The target was a DUF4913 domain-containing protein from an unclassified Streptomyces.

Target sequence: MEGPAYAQTLRQLTLWTHHVLLPVYGREVTSTAPWCSRWWEHPEAVAQLHGLWLAWGDLTGPGSGMAGPANWHRDYLGPVMNSLRDPMGPFAGCKPGGHRAKEVPPVDAKDPFGPPPGPPPA

Starting minibinder sequence: QSLEERVVALARAMLREMGRSPEKLEKVVSYIREAGRQGDEVMLYPLYRTFSFPYAEALEERRRQ

Predicted complex (target, then binder):
């Protein structure tokens, strides 16, 4: 995603997360239910929260059915927040003031399909 | 009476009953007010749905007693 569009989307997601999601649904942070105060530095969390936000708009917005809010709470909010707050999840190892970036799993140098043409930009 | 005012009232009722701090109430209310100021009916409707379903209805019933 290009810089201005990404930055604008992240800003809107952050406003929703900080002004709606966490004030309404946020719970106490514990070692068994972690939450990183710098959640936007976890790409997996950004992706999951972005999906949750889009589902919120779809299931509670104009044209949605009367069951939409219940479906969102049961089918999206619950599973996403449980996944993010899992002791083994994306926020594992993060402490107040101590964000810990996670590394991706290693991949063999020899790809069975061959390397892509040219190296990616840095 | 406006949708914005209705949503603010529902949000206050719900969050106060949940015991949320004034700071958290202010964050939610400011988000609703900004959506209203921009004339963003599309955004106000999800906020309405978030705060009107069934918890807000229970609070309104209690107020009538």

Every structure and outcome described here was predicted, and none came from a measurement.

## Mutant 1

Arg20Asn, Arg49Leu and Phe53Val together ranked lower than the starting design. The edits removed positive charges from a binder loop and helix 3, along with an aromatic ring. Neither design could be placed reliably on the target, so contacts offered no explanation.

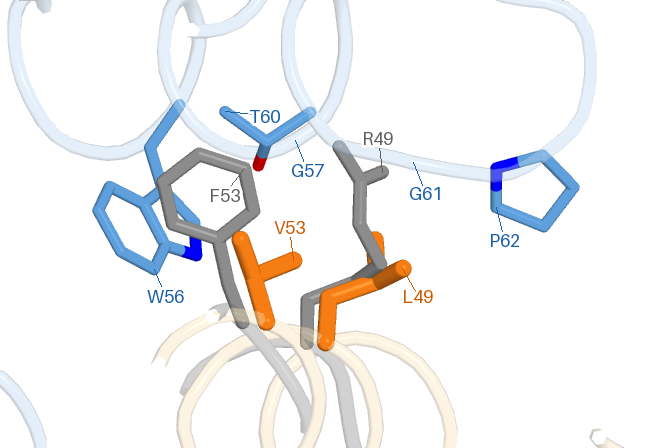
Arg49Leu and Phe53Val near target Trp56 and Thr60, with the old binder overlaid on the new pose; old side chains are gray, new ones orange and target residues blue. The close-ups each come from a single predicted structure, whose polar contacts are dashed; the text counts only contacts that most of the models share.

## Mutant 2

Val42Thr and Phe53Tyr, both in helix 3, ranked far higher than the start and gave the new running best. The binder now had a credible pose, with Tyr53 against target Pro69, Ala70 and His73, while Thr42 made no consistent contact. That suggested a role for tyrosine, whose ring and polar tip can suit a partly polar patch, although the edits were not tested apart.

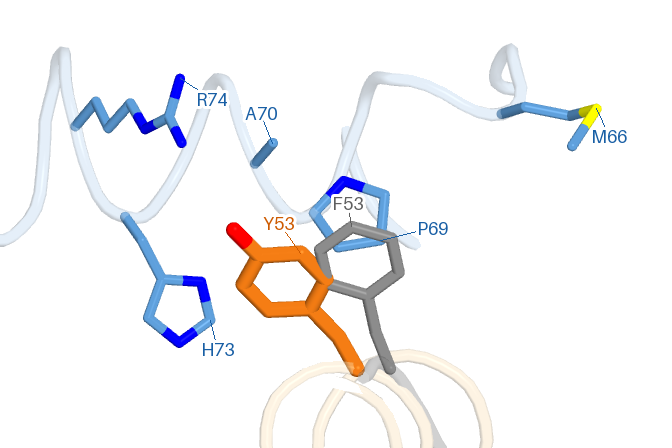
Phe53Tyr beside target Pro69, Ala70 and His73.

## Mutant 3

The calculation strongly disfavored Val28Thr, Thr50Phe and Phe51Met relative to the running best, and the pose became uncertain. Binder Val28 and Phe51 had rested on target Pro23 and Val24, respectively, while Thr50 had hydrogen-bonded to target Trp56. Replacing that small polar side chain with a bulky ring was one plausible cost.

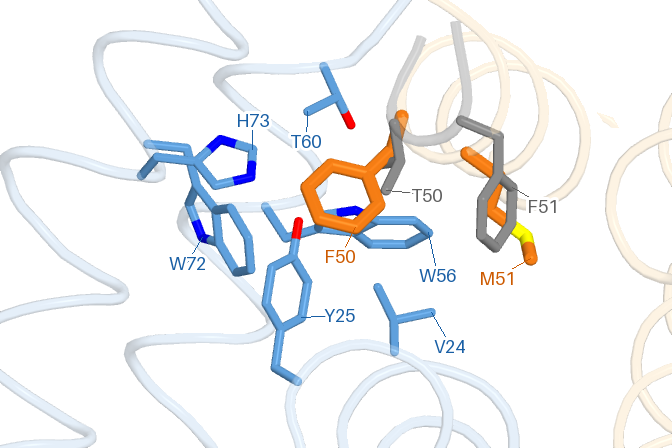
Thr50Phe and Phe51Met near target Val24, Trp56 and Trp72.

## Mutant 4

With Lys27Tyr and Tyr45Thr, the design ranked far lower. Lys27 in binder helix 2 had lain against target His19 and Pro23, and Tyr45 in helix 3 had covered the target loop at Gly61 and Pro62. Two separate patches changed at once, and no dependable pose remained to show which mattered.

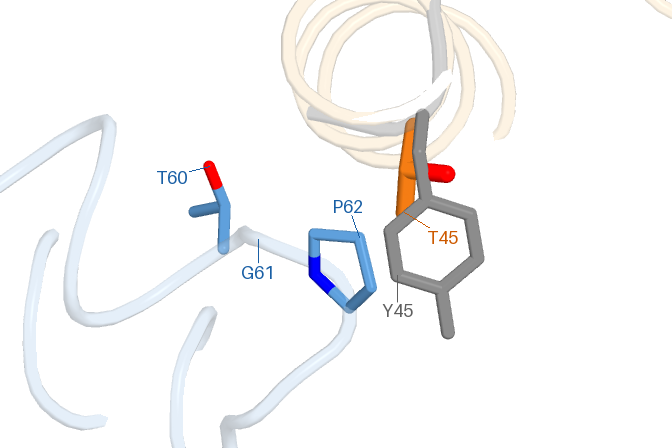
Tyr45Thr beside target Gly61 and Pro62.

## Mutant 5

Lys27Ser with Thr50Met was heavily disfavored and left the binder's placement unclear. Serine offered less reach toward target His19 and Pro23, and methionine lacked threonine's hydroxyl. As in mutant 3, the hydrogen bond to target Trp56 may have been a casualty.

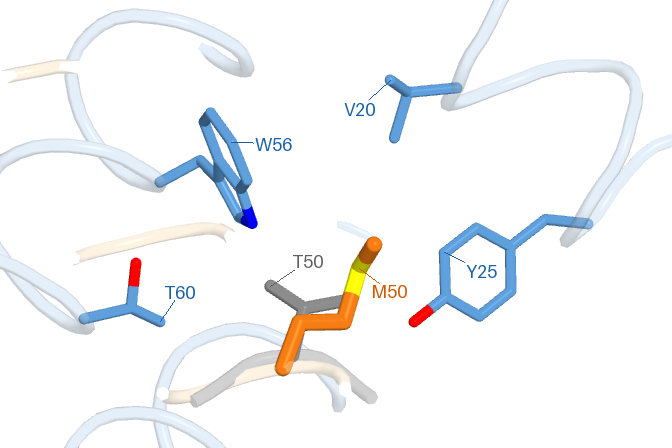
Thr50Met near target Tyr25 and Trp56.

## Mutant 6

Arg20Asp, Lys24Leu and Leu47Val ranked far below the running best, with no reliable pose. Binder Arg20 had hydrogen-bonded to the target backbone at Pro23, Val24 and Gly26, a donor role that an aspartate side chain cannot fill. The other edits may have disturbed the packing of Lys24 on target Pro23 and of Leu47 on target Trp56.

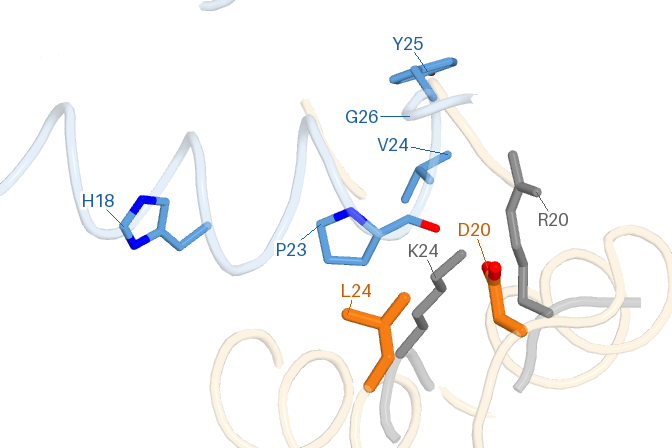
Arg20Asp and Lys24Leu, overlaid on the earlier pose, near target Pro23, Val24 and Gly26.

## Mutant 7

Tyr31Lys plus Leu47Asn dropped the ranking sharply. Binder Tyr31 had spanned target Leu15, Trp16, His19 and Val20, and Leu47 had met target Trp56. Charged and polar replacements probably matched these largely hydrophobic surfaces poorly, though the new pose was too uncertain to confirm this.

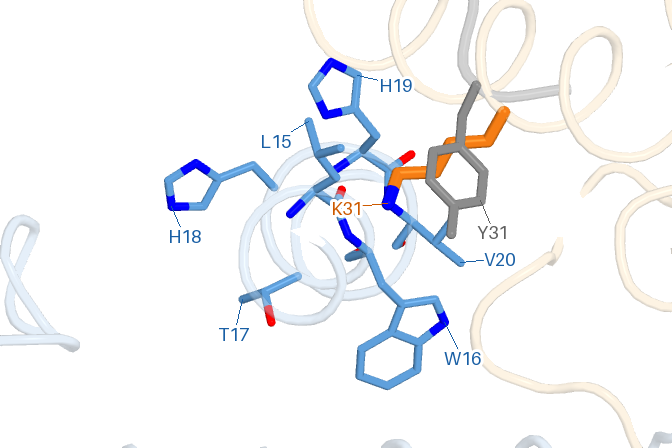
Tyr31Lys, overlaid on the earlier pose, near target Leu15, Trp16, His19 and Val20.

## Mutant 8

Combining Leu15Phe, Lys27Asp and Tyr45Glu was strongly disfavored, and the binder no longer docked convincingly. Leu15 in its first helix had touched target Val24, where a ring may have been too bulky. The two acids also offered less nonpolar surface to target Pro23 and Pro62.

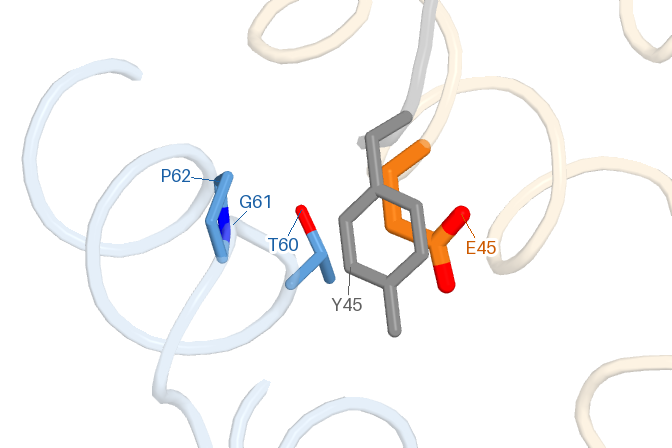
Tyr45Glu, overlaid on the earlier pose, beside target Gly61 and Pro62.

## Mutant 9

Lys27Tyr and Tyr53Phe ranked much lower and yielded no trustworthy pose. The reversion at binder position 53 removed only a hydroxyl from the ring facing target Pro69, Ala70 and His73. Together with mutant 2, this hinted that the hydroxyl mattered, but the simultaneous change beside target His19 prevented a clean test.

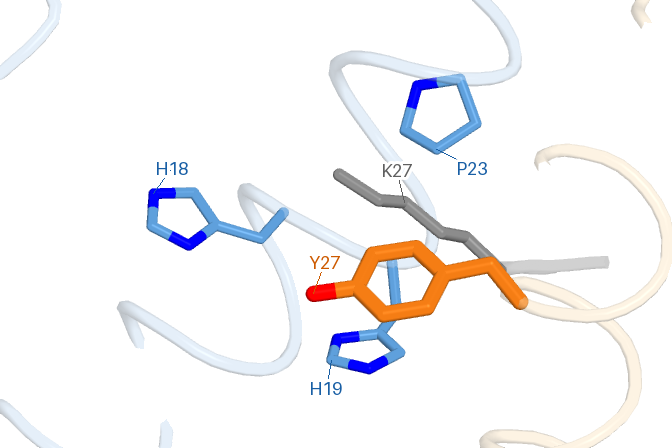
Lys27Tyr near target His19 and Pro23.

## Mutant 10

Tyr31Phe with Thr50Ser fell far down the ranking. One edit took a hydroxyl from the ring against target Trp16 and His19, and the other took a methyl group from the partner of target Trp56. The pose became unreliable, suggesting that at least one site needed more than a chemically similar side chain.

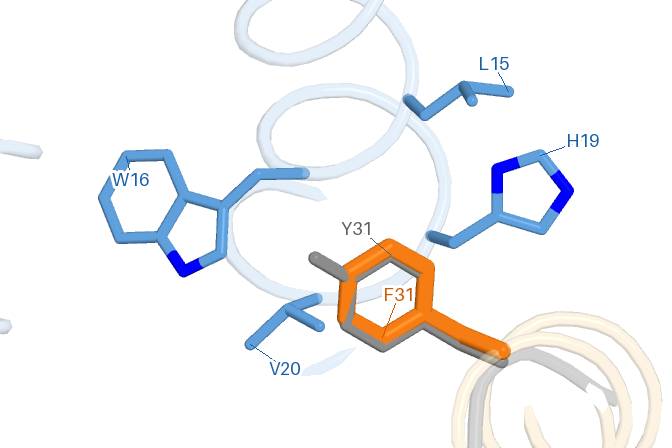
Tyr31Phe beside target Leu15, Trp16, His19 and Val20.

## Mutant 11

The calculation placed Met18Phe with Arg20Met far lower and found no convincing pose. Binder Met18 had only grazed target Val24, whereas Arg20 had bonded to the neighboring target backbone. Methionine kept a long, flexible chain but lacked arginine's hydrogen-bond donors, a likely contributor to the loss.

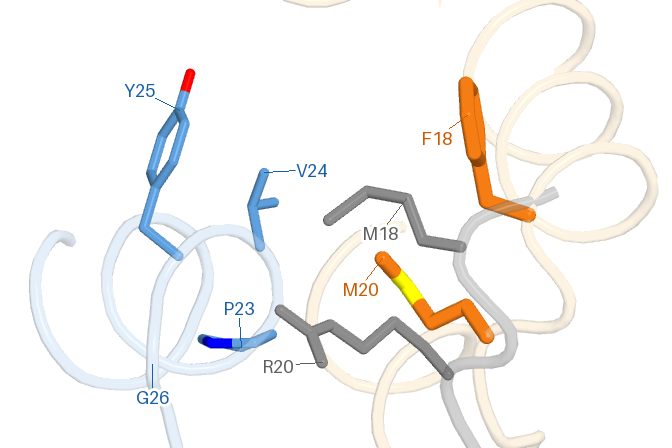
Met18Phe and Arg20Met near target Pro23, Val24 and Gly26.

## Mutant 12

Lys27Arg and Tyr45Arg ranked lower, although the pose stayed well defined. Binder Arg27 gained a backbone hydrogen bond with target His19 but lost the packing on Pro23, and binder Arg45 touched target Pro62 but no longer Gly61. The added bond apparently did not make up for the other changes.

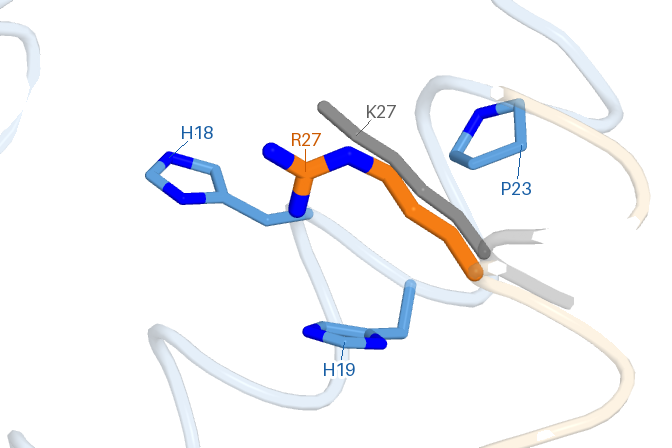
Lys27Arg near target His19 and Pro23.

## Mutant 13

Met18Ala and Leu47Thr were heavily disfavored, leaving the docking in doubt. Both shortened hydrophobic binder side chains, one near target Val24 and the other on target Trp56. Like valine and asparagine before it, threonine may have covered the tryptophan less well than leucine, though each came with other edits.

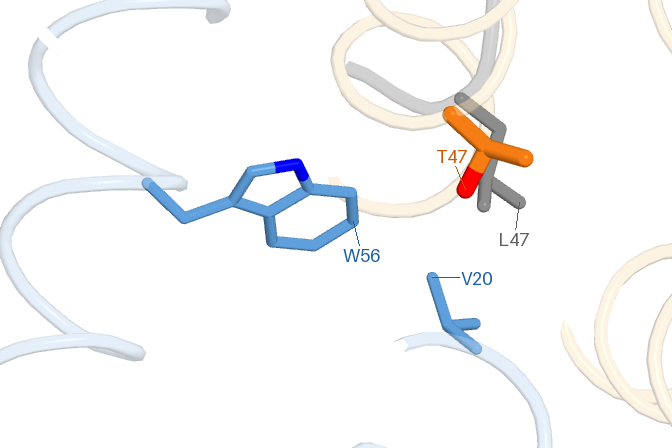
Leu47Thr beside target Val20 and Trp56.

## Mutant 14

A much lower rank followed Leu15Tyr and Phe51Leu. Both original binder residues had leaned on target Val24. Enlarging one and shrinking the other possibly spoiled their shared fit around that valine, but the mutant's pose was too uncertain to tell.

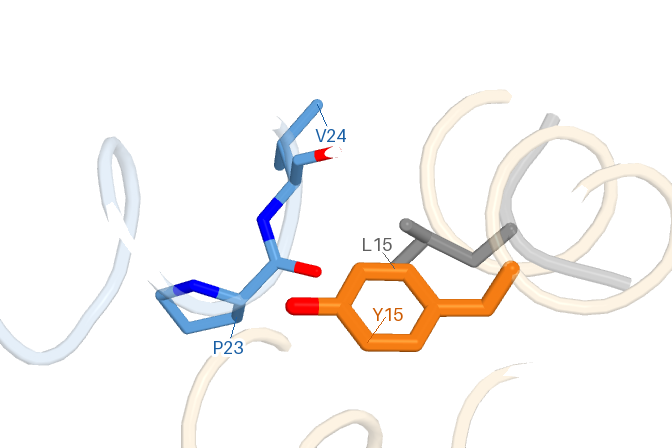
Leu15Tyr, overlaid on the earlier pose, near target Pro23 and Val24.

## Mutant 15

Leu15Met, Arg16Lys and Lys27Tyr ranked higher, and all were carried into the running best. Binder Met15 reached target Pro23 as well as Val24, and Tyr27 kept the packing on target His19 and Pro23 while adding a backbone hydrogen bond with His19. Binder position 16 had no stable contact before or after. Elsewhere, binder Met18 settled onto target Val24, and Arg20 lost its bond to the backbone of target Pro23.

Flexible methionine may have fitted where rings had not. Lys27Tyr had also appeared in two strongly disfavored mutants, so its accompanying edits evidently mattered.

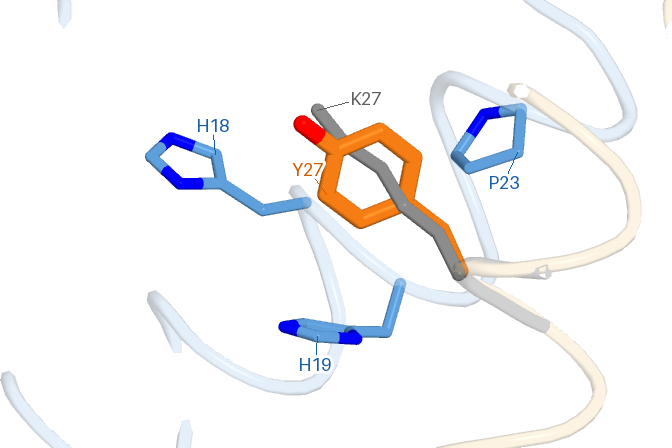
Lys27Tyr beside target His18, His19 and Pro23.

## Mutant 16

Against the updated running best, Val28Tyr with Tyr53Asn ranked far lower and lacked a dependable pose. A large ring at binder position 28 may have crowded target Pro23, while asparagine could not offer an aromatic face to target Pro69, Ala70 and His73.

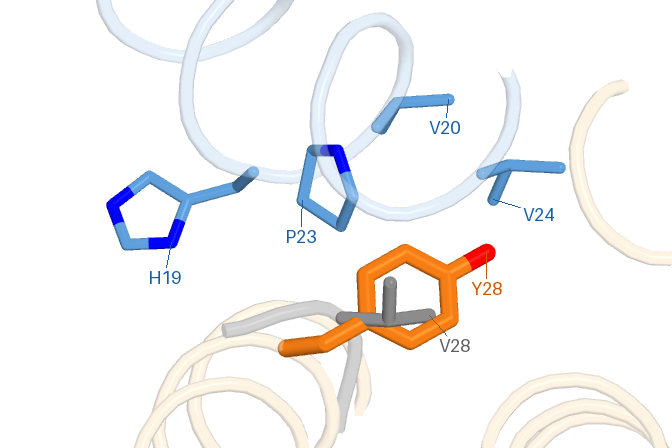
Val28Tyr near target Val20, Pro23 and Val24.

## Mutant 17

Val28Asp and Tyr45Phe were strongly disfavored, and the binder's position became unclear. Aspartate put a charge where valine had met the nonpolar ring of target Pro23. That seemed a likelier cost than losing a hydroxyl near target Gly61 and Pro62, but the effects were not separated.

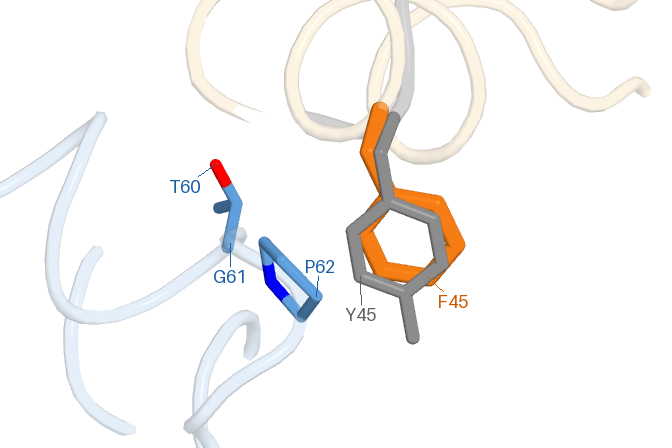
Tyr45Phe beside target Gly61 and Pro62.

## Mutant 18

The pair Val28Met and Arg49Asp ranked far lower, with no credible docking. Binder Arg49 had packed against target Thr60 and Pro69 and hydrogen-bonded to Ser64 and the Gly65 backbone. A short acid probably could not sustain that network, and methionine added bulk beside target Pro23.

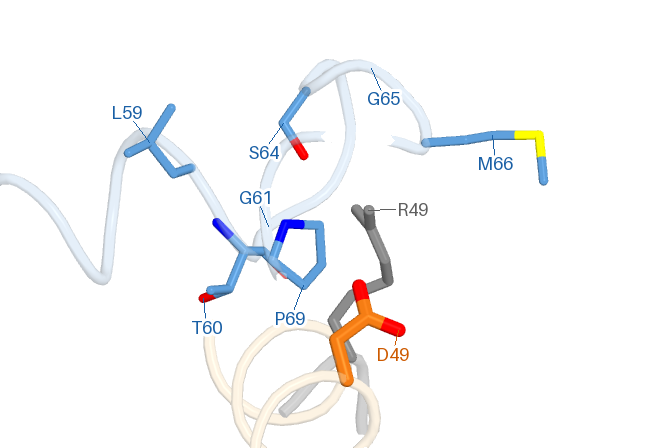
Arg49Asp near target Thr60, Ser64, Gly65 and Pro69.

## Mutant 19

The calculation strongly favored Tyr45Thr with Ser52Ala, and both edits were kept. Neither new residue contacted the target consistently, and Tyr45's packing on target Gly61 and Pro62 was gone. Instead, binder Thr42 reached target Pro62, Arg49 bonded to the backbone of target Thr60, and Thr50 met target Trp72, while Tyr53 left target Pro69.

Removing the ring may have let helix 3 reseat, perhaps aided by alanine's preference for helices. Tyr45Thr had also been part of the disfavored mutant 4, so it could not take the credit alone.

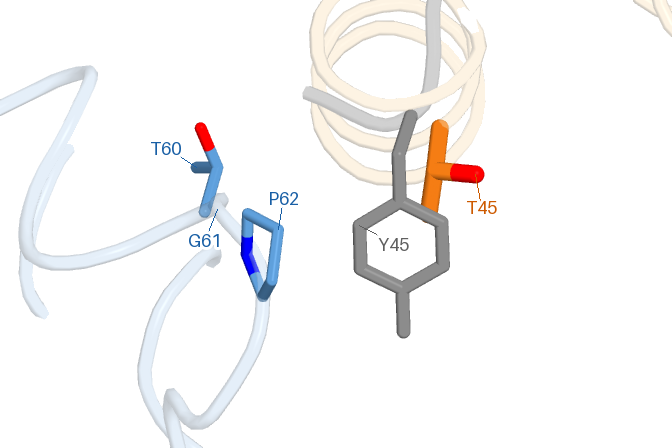
Tyr45Thr near target Thr60, Gly61 and Pro62.

## The final design and what the target wanted

Mutant 19 was the overall best, ranking far above the start with a confidently predicted interface. It carried Leu15Met, Arg16Lys, Lys27Tyr, Val42Thr, Tyr45Thr, Ser52Ala and Phe53Tyr.

Final sequence: QSLEERVVALARAMMKEMGRSPEKLEYVVSYIREAGRQGDETMLTPLYRTFAYPYAEALEERRRQ

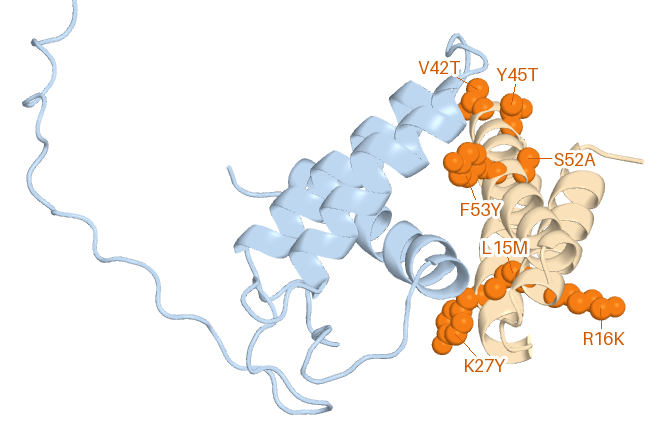
The final complex, with the target pale blue, the binder pale orange and side chains that differ from the start as orange spheres.

Around target Pro23 and Val24, the predictions favored flexible nonpolar cover from binder Met14, Met15 and Met18, a compact Val28, and a hydrogen-bond donor, Arg20, reaching the target backbone. Aromatic rings suited the adjoining surface, with binder Tyr27 on target His19, Tyr31 across target Leu15, Trp16, His19 and Val20, and Phe51 on target Val20.

Along binder helix 3, they favored nonpolar Met43, Pro46 and Leu47 around target Trp56, with Thr50 supplying a hydrogen bond. The long binder Arg49 linked target Thr60, Ser64 and Gly65, and Tyr53 lay on target Ala70 and His73. Small residues served at binder positions 45 and 52.

The predictions argued against acids at binder positions 20, 27, 28, 45 and 49, rings at 15, 18, 28 and 50, and trimming Tyr31, Leu47, Phe51 or Tyr53. Because every mutant combined edits, these preferences remained inferences that depended on the surrounding sequence.